# Reading substitutions in a Cas6 minibinder

The surface this minibinder covers is a broad stretch of β-strands, with neighbouring helices and loops, on the CRISPR-associated endoribonuclease Cas6 from Streptomycetaceae. All structures and changes in binding here come from computation, not experiment.

Target sequence: MAGGSGTVEFGSPVGEIIEALAKDFATIPLLDWGGVALNINAVTRLVPPAFASGRARFRTVNPIAVKSEVTRAPDGSRRGGTWVLPGETGFDVALSHSLHRKAETFDCGSASLEAITWIGPQRSFSVVGHGTTTSGPVRWGKKTGAAVEVDVSGAPAALQALWSCGIGGATSAGFGWVRS

Starting binder, 74 residues: MKIEVKNKFLGKSKRKIKRPKSKPIYLNNLATLYDKNGNEVEIVLVAVKYYPEEGIIELDLDPKKLKSVGFELL

Predicted complex (target, then binder):
Amino acid sequence: MAGGSGTVEFGSPVGEIIEALAKDFATIPLLDWGGVALNINAVTRLVPPAFASGRARFRTVNPIAVKSEVTRAPDGSRRGGTWVLPGETGFDVALSHSLHRKAETFDCGSASLEAITWIGPQRSFSVVGHGTTTSGPVRWGKKTGAAVEVDVSGAPAALQALWSCGIGGATSAGFGWVRS
Amino acid sequence: MKIEVKNKFLGKSKRKIKRPKSKPIYLNNLATLYDKNGNEVEIVLVAVKYYPEEGIIELDLDPKKLKSVGFELL
């Protein structure tokens, strides 16, 4: 029976999680990909750049997904809380806060958004299924994202954390995976 | 820190897959699929669950995408 191949990159600012994962791949080379068995051919560690200048340019491999922040209009109605693209209201602010919050979460100093360039196709689409619980099926849907280059300044450790875990929202589903 | 894992699809597994007992860790990831001719398939990423106590990693992908790269669903 012929089959295809794949690569999976995993990342975390917490190196112990990644080392545990690498050890598991070395001893039990079975990966369950939707009920399909995979052979593990190679495991390669990717060390983050130093980012010694305090500056990084991140290019998305997967589209970035950014959810605008919820605010209240003067009439009391809710505004925002939607997935937005570069140039739409709330994109820059939400991305800026997301970068800052990720740096704070991992206690890596600060990170500031400097610039955004929309580099991909005019519009990017990704199909994202919802995770399966032990009691429920996978649900398939869409989440809108964009291919971007993002210039970030900050502490070198914060830039390494962002490199390691991706930028924007829905990163556990692969959105906002970057290279520099 | 990142790792890159290269893999090759064997098709349907005869192994009995037991349900993990532990709670998973959700992993930030990039998954890229290639068909049997080496061409990149459209990336469809779903939740990646890691069960460290069992050493199991589960990727919940759209079954139609798995079939398009030559896998049979279990």

Substitutions are always in the binder. Each variant is compared with the parent, the best design so far.

## 1. G70I

What happens when a glycine in the binder's helix becomes isoleucine?

Prediction: G70I is predicted to boost binding. The glycine only grazes target A2, whereas isoleucine rests against target W33 and V36, probably burying more of their hydrophobic surface. This variant becomes the parent.

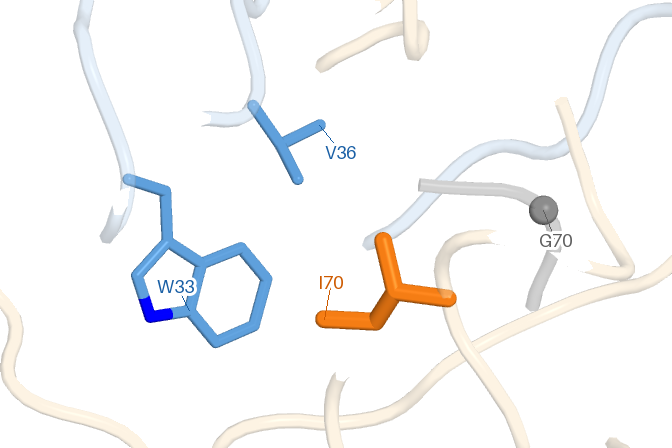
G70I beside target W33 and V36, with the old residue gray, the new one orange and target residues blue. Throughout, dashed lines are the polar contacts of just the one model drawn; the description keeps to bonds found in a majority of the models.

## 2. Y50I

Can isoleucine stand in for tyrosine in the binder's fifth strand?

Prediction: Y50I is expected to diminish binding. Tyrosine lies along a target helix, hydrogen-bonding to D24 and the backbone of A20 and L21. Isoleucine keeps only the L21 contact, suggesting that the ring's reach and hydroxyl matter. The parent stays.

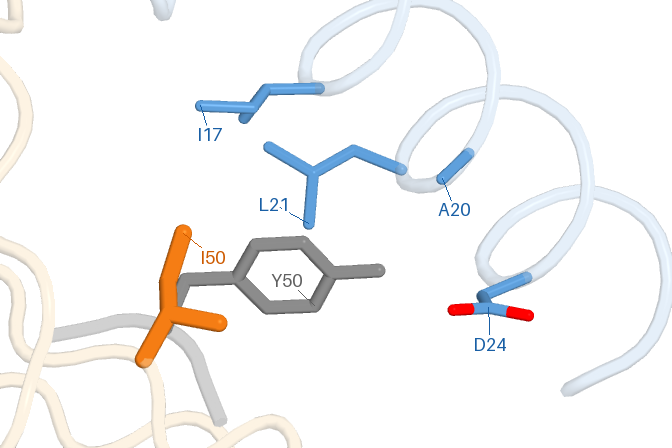
Y50I with target I17, A20, L21 and D24.

## 3. K2I+G55Y

What comes of putting isoleucine in the binder's first strand and tyrosine in its sixth?

Prediction: K2I+G55Y leaves predicted binding about the same. Isoleucine retains most of lysine's packing, including against target L46 and W177, but loses its hydrogen bonds to the backbone of target W163 and V178. The new tyrosine meets target D24. The effects may cancel or both be small, and neither substitution is kept.

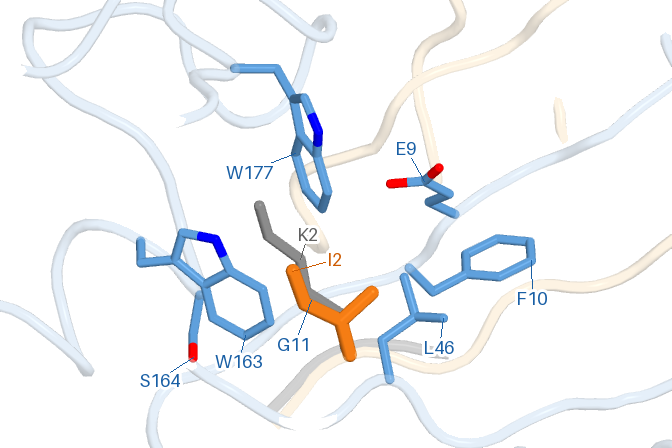
K2I among target E9, L46, W163 and W177.

## 4. Y50V+L59E

How does the binder respond to valine in its fifth strand and glutamate in its sixth?

Prediction: Modelled binding diminishes with Y50V+L59E. Valine loses tyrosine's hydrogen bonds and scarcely reaches target L21. The binder shifts, and position 59 leaves target F10 and W33 for F106. Either the shorter side chain or the charge at a hydrophobic site could be responsible. The parent stays.

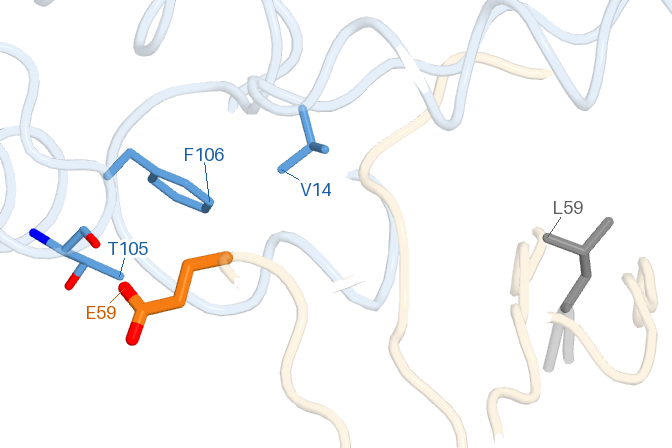
L59E with target V14, T105 and F106, the old binder overlaid on the new pose.

## 5. V46H

What if a valine in a binder loop becomes histidine?

Prediction: V46H is predicted to diminish binding sharply. Valine sits against target W33, while histidine contacts target W140 instead, and binder V44 also loses W33. The larger, more polar ring seems a poor fit for this hydrophobic patch, and it is dropped.

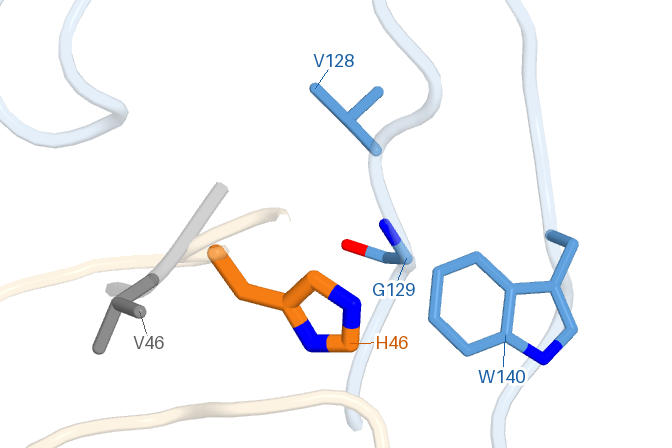
V46H near target V128, G129 and W140, the old binder overlaid on the new pose.

## 6. G11Y+N28Q

What follows from adding tyrosine to the binder's first strand while lengthening a loop asparagine?

Prediction: Computed binding is greatly diminished by G11Y+N28Q. Both positions keep their backbone pairing, and tyrosine adds packing against target A37. Glutamine, however, loses asparagine's hydrogen bond to the backbone of target C165. Its extra length may misplace the amide, though the glycine's flexibility could matter too. Neither is kept.

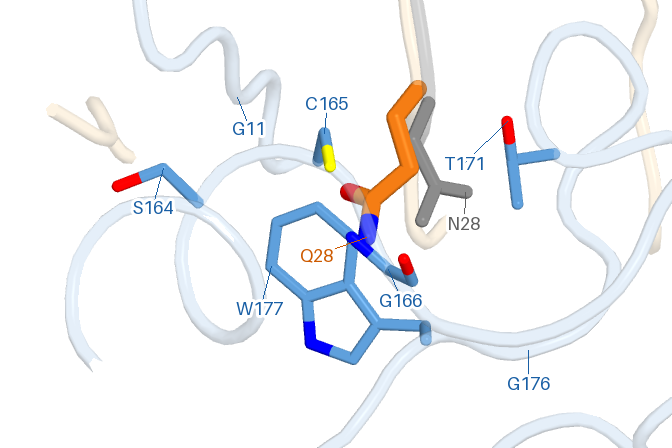
N28Q among target G11, C165, T171 and W177.

## 7. L73V

Does it matter whether leucine or valine sits near the end of the binder's helix?

Prediction: L73V is predicted to diminish binding. Leucine's backbone hydrogen-bonds to that of target G4, which valine merely brushes. Because β-branched valine suits helices less well, it may move the backbone out of position. Leucine stays.

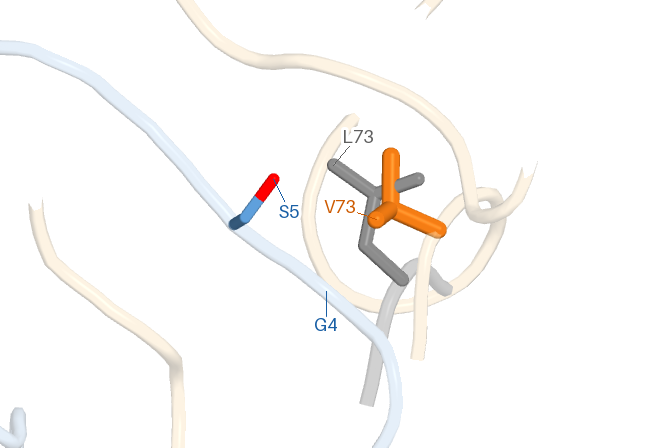
L73V beside target G4 and S5.

## 8. K12T+L33Q

How do threonine in the binder's first strand and glutamine in its third fare together?

Prediction: Little change in binding is expected from K12T+L33Q. Position 12 only skims target G35 and A37 with either residue. Glutamine gives up leucine's contact with target W33, so that particular contact appears dispensable. The parent is retained.

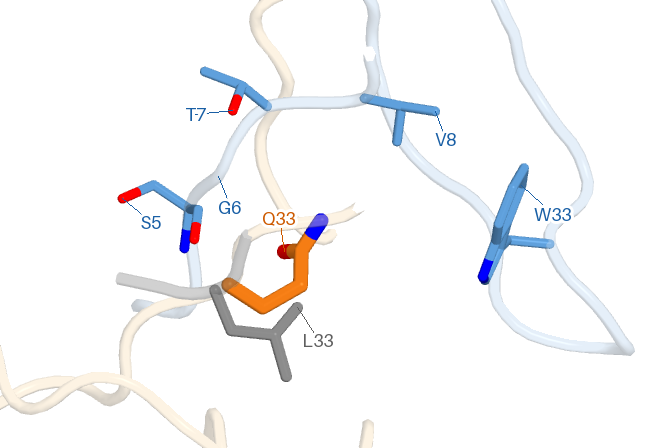
L33Q with target S5, G6, T7 and W33.

## 9. L45Y

What does tyrosine do in place of a binder loop leucine that faces aromatic target residues?

Prediction: L45Y strongly diminishes modelled binding. Leucine nestles against target N62, F125, G174 and F175. Tyrosine trades F175 for target P63, and binder N29 loses its hydrogen bond to target N62. The site may not accommodate a longer, rigid side chain with a polar tip. Leucine stays.

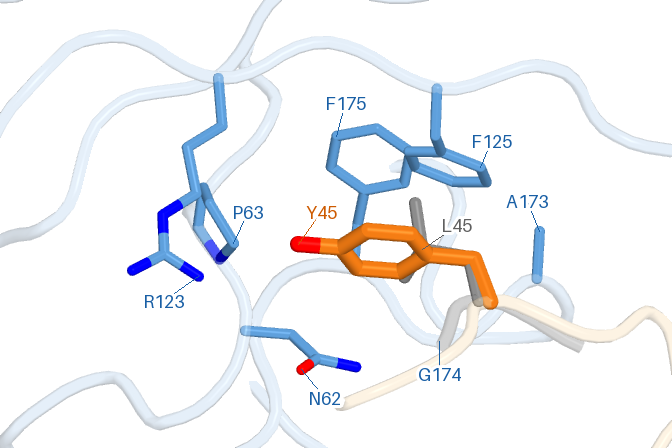
L45Y among target N62, P63, F125 and F175.

## 10. K2E+L30M

What happens when a charge reversal in the binder's first strand accompanies methionine in its third?

Prediction: K2E+L30M is predicted to diminish binding severely. In the parent, lysine hydrogen-bonds to the backbone of target W163 and V178, and leucine contacts target E9, V61 and W177. The variant cannot be placed reliably, so its contacts are unknown. Glutamate cannot donate those bonds and might repel target E9, but methionine may contribute too. Both are discarded.

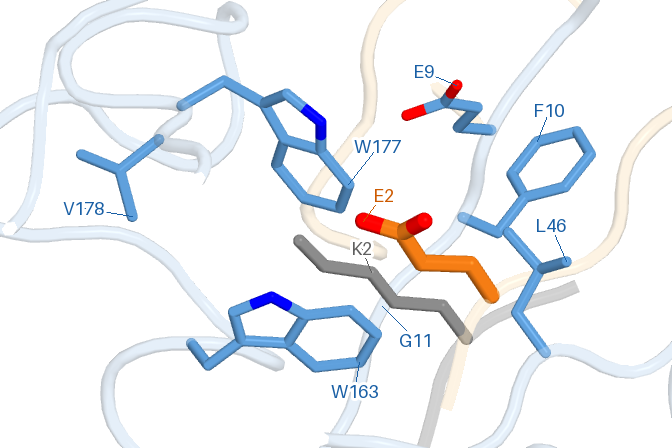
K2E with target E9, W163, W177 and V178.

## 11. L27Q

How does glutamine compare with a second-strand binder leucine that only lightly meets the target?

Prediction: L27Q is expected to diminish binding greatly. Glutamine gains a hydrogen bond to the backbone of target G11 and touches target L21, but binder N29 and V48 lose hydrogen bonds to target N62 and S172, respectively. Those losses, or burying an amide among hydrophobic residues, may outweigh the gain. The parent stays.

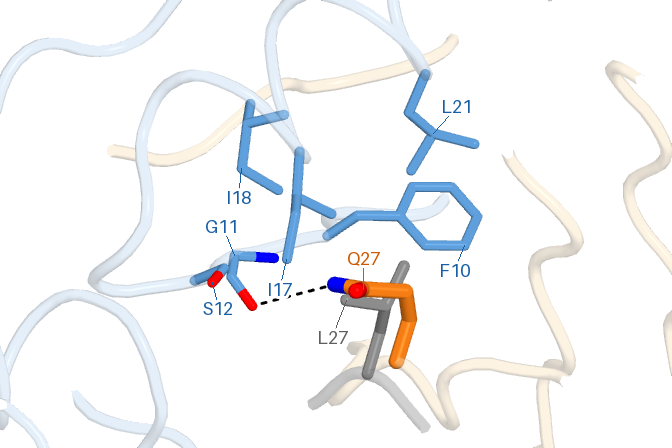
L27Q near target F10, G11, I17 and L21.

## 12. R15I+N29A

What if the binder swaps a loop arginine and a third-strand asparagine for nonpolar residues?

Prediction: R15I+N29A boosts predicted binding. Isoleucine settles against target L30, which arginine hardly reaches. Alanine keeps the backbone hydrogen bond to target N62 and adds contact with target F10. Closer hydrophobic packing is a plausible reason, though neither substitution is tested alone. Both enter the parent.

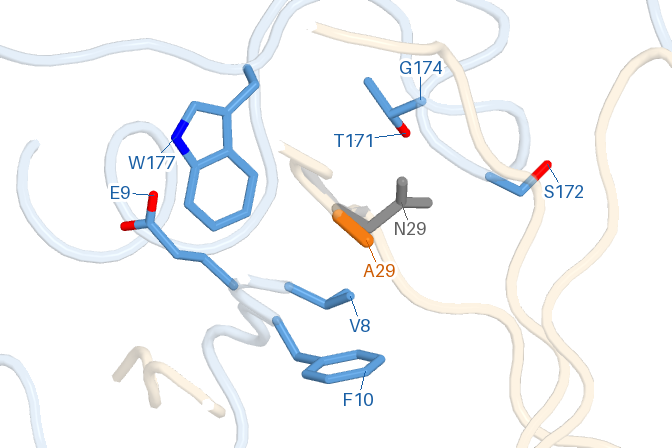
N29A among target E9, F10, S172 and W177.

## 13. L59S

Can serine take over from leucine in the binder's sixth strand?

Prediction: With L59S, computed binding diminishes steeply. Leucine spans target V8, F10, L31 and W33, whereas serine reaches only W33. Its hydrogen bond there apparently cannot repay the lost packing, consistent with the earlier variant containing L59E. Leucine stays.

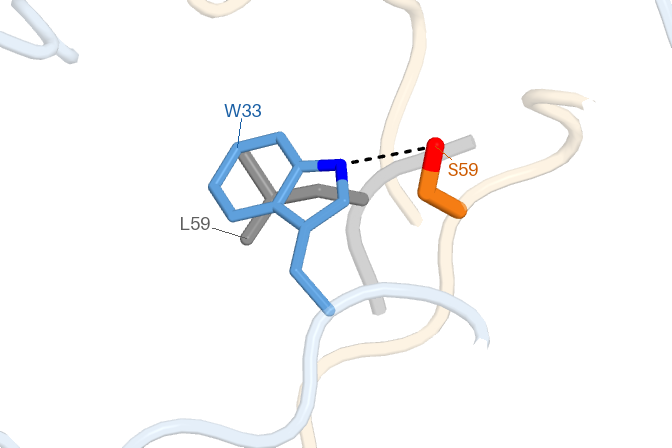
L59S beside target W33, the old binder overlaid on the new pose.

## 14. M1F

What does an aromatic ring do at the start of the binder's first strand?

Prediction: M1F is predicted to leave binding essentially unchanged. Phenylalanine exchanges methionine's contact with target R45 for P13 and G15, still touching I18. Its backbone hydrogen bonds to target S12 and S164 persist, which may explain the tolerance. Methionine is retained.

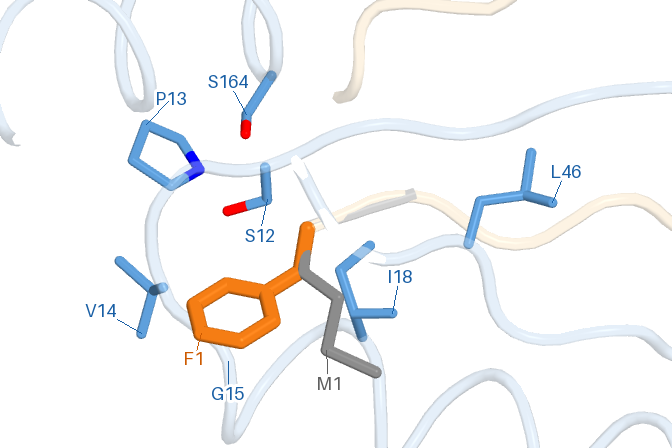
M1F with target S12, P13, G15, I18 and S164.

## 15. I15V

What is the effect of shortening the binder's recently added loop isoleucine?

Prediction: Modelled binding holds about steady with I15V. Valine loses the contact with target L30 and finds no lasting replacement, so that contact alone probably does not explain the gain from R15I+N29A. The parent keeps isoleucine.

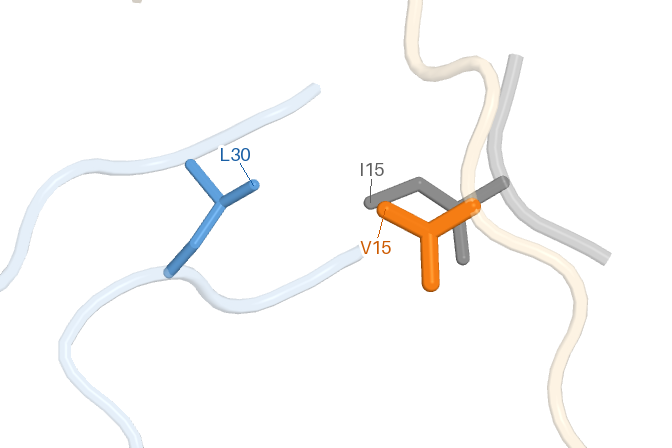
I15V beside target L30.

## 16. Y50I+L66N

How does isoleucine in the binder's fifth strand fare alongside asparagine in its helix?

Prediction: Y50I+L66N is predicted to diminish binding. Isoleucine again forfeits the hydrogen bonds to target A20, L21 and D24, and asparagine abandons leucine's contacts with target G34 and V36. Since Y50I is unfavorable alone in an earlier parent, the share due to L66N is unclear. Neither is kept.

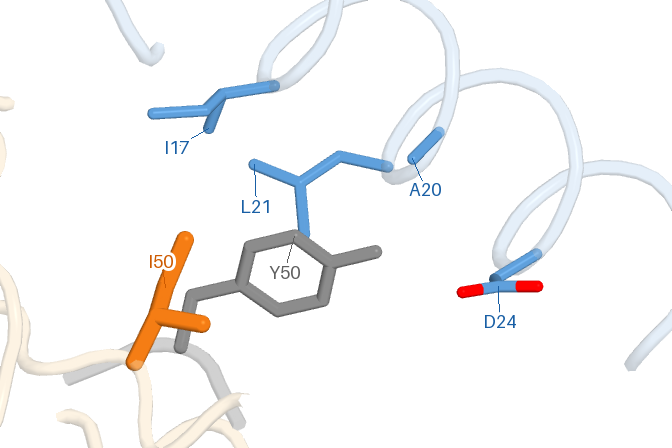
Y50I near target I17, A20, L21 and D24.

## 17. K64D

Does reversing a charge on the binder's helix make a difference?

Prediction: K64D is predicted to boost binding. Neither lysine nor aspartate holds a lasting contact with the target, so direct contacts do not explain the result. Binder F71 newly meets target V36, perhaps reflecting an adjustment of the helix. The substitution is carried forward.

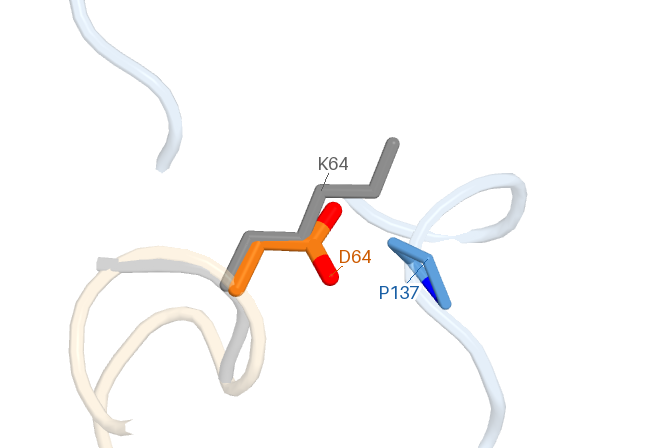
K64D with target P137.

## What this target wants from a binder

The best design carries R15I+N29A+K64D+G70I, a combination predicted to boost binding greatly over the start, and its interface is modelled with confidence.

Final sequence: MKIEVKNKFLGKSKIKIKRPKSKPIYLNALATLYDKNGNEVEIVLVAVKYYPEEGIIELDLDPDKLKSVIFELL

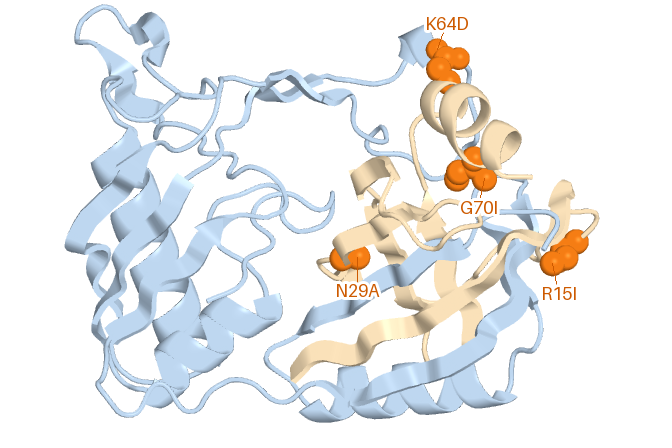
The final complex, with the target pale blue, the binder pale orange and side chains that differ from the start as orange spheres.

The predictions favor a binder built on backbone pairing. Its first strand hydrogen-bonds along the target's N-terminal segment and the stretch from A37 to L46, while binder N28, L30, T32 and Y34 also pair with the N-terminal segment.

Around that framework, they favor aliphatic side chains: binder L59 against target F10 and W33, binder V46 and I70 around W33, binder L45 beside target F125 and F175, and leucine at binder position 27. The best-supported polar contacts come from binder Y50, which reaches target D24 and the nearby backbone. Binder K2 and N28 look worth keeping, as does the I15 and A29 pair, though that evidence comes from paired substitutions. Aspartate is favored over lysine at binder position 64 for unclear reasons.

Binder positions 1, 12, 33 and 55 appear tolerant of the substitutions tried. The predictions argue against polar residues at binder positions 27, 46 and 59, tyrosine at 45, valine at 73, smaller aliphatic residues at 50 and possibly a negative charge at 2.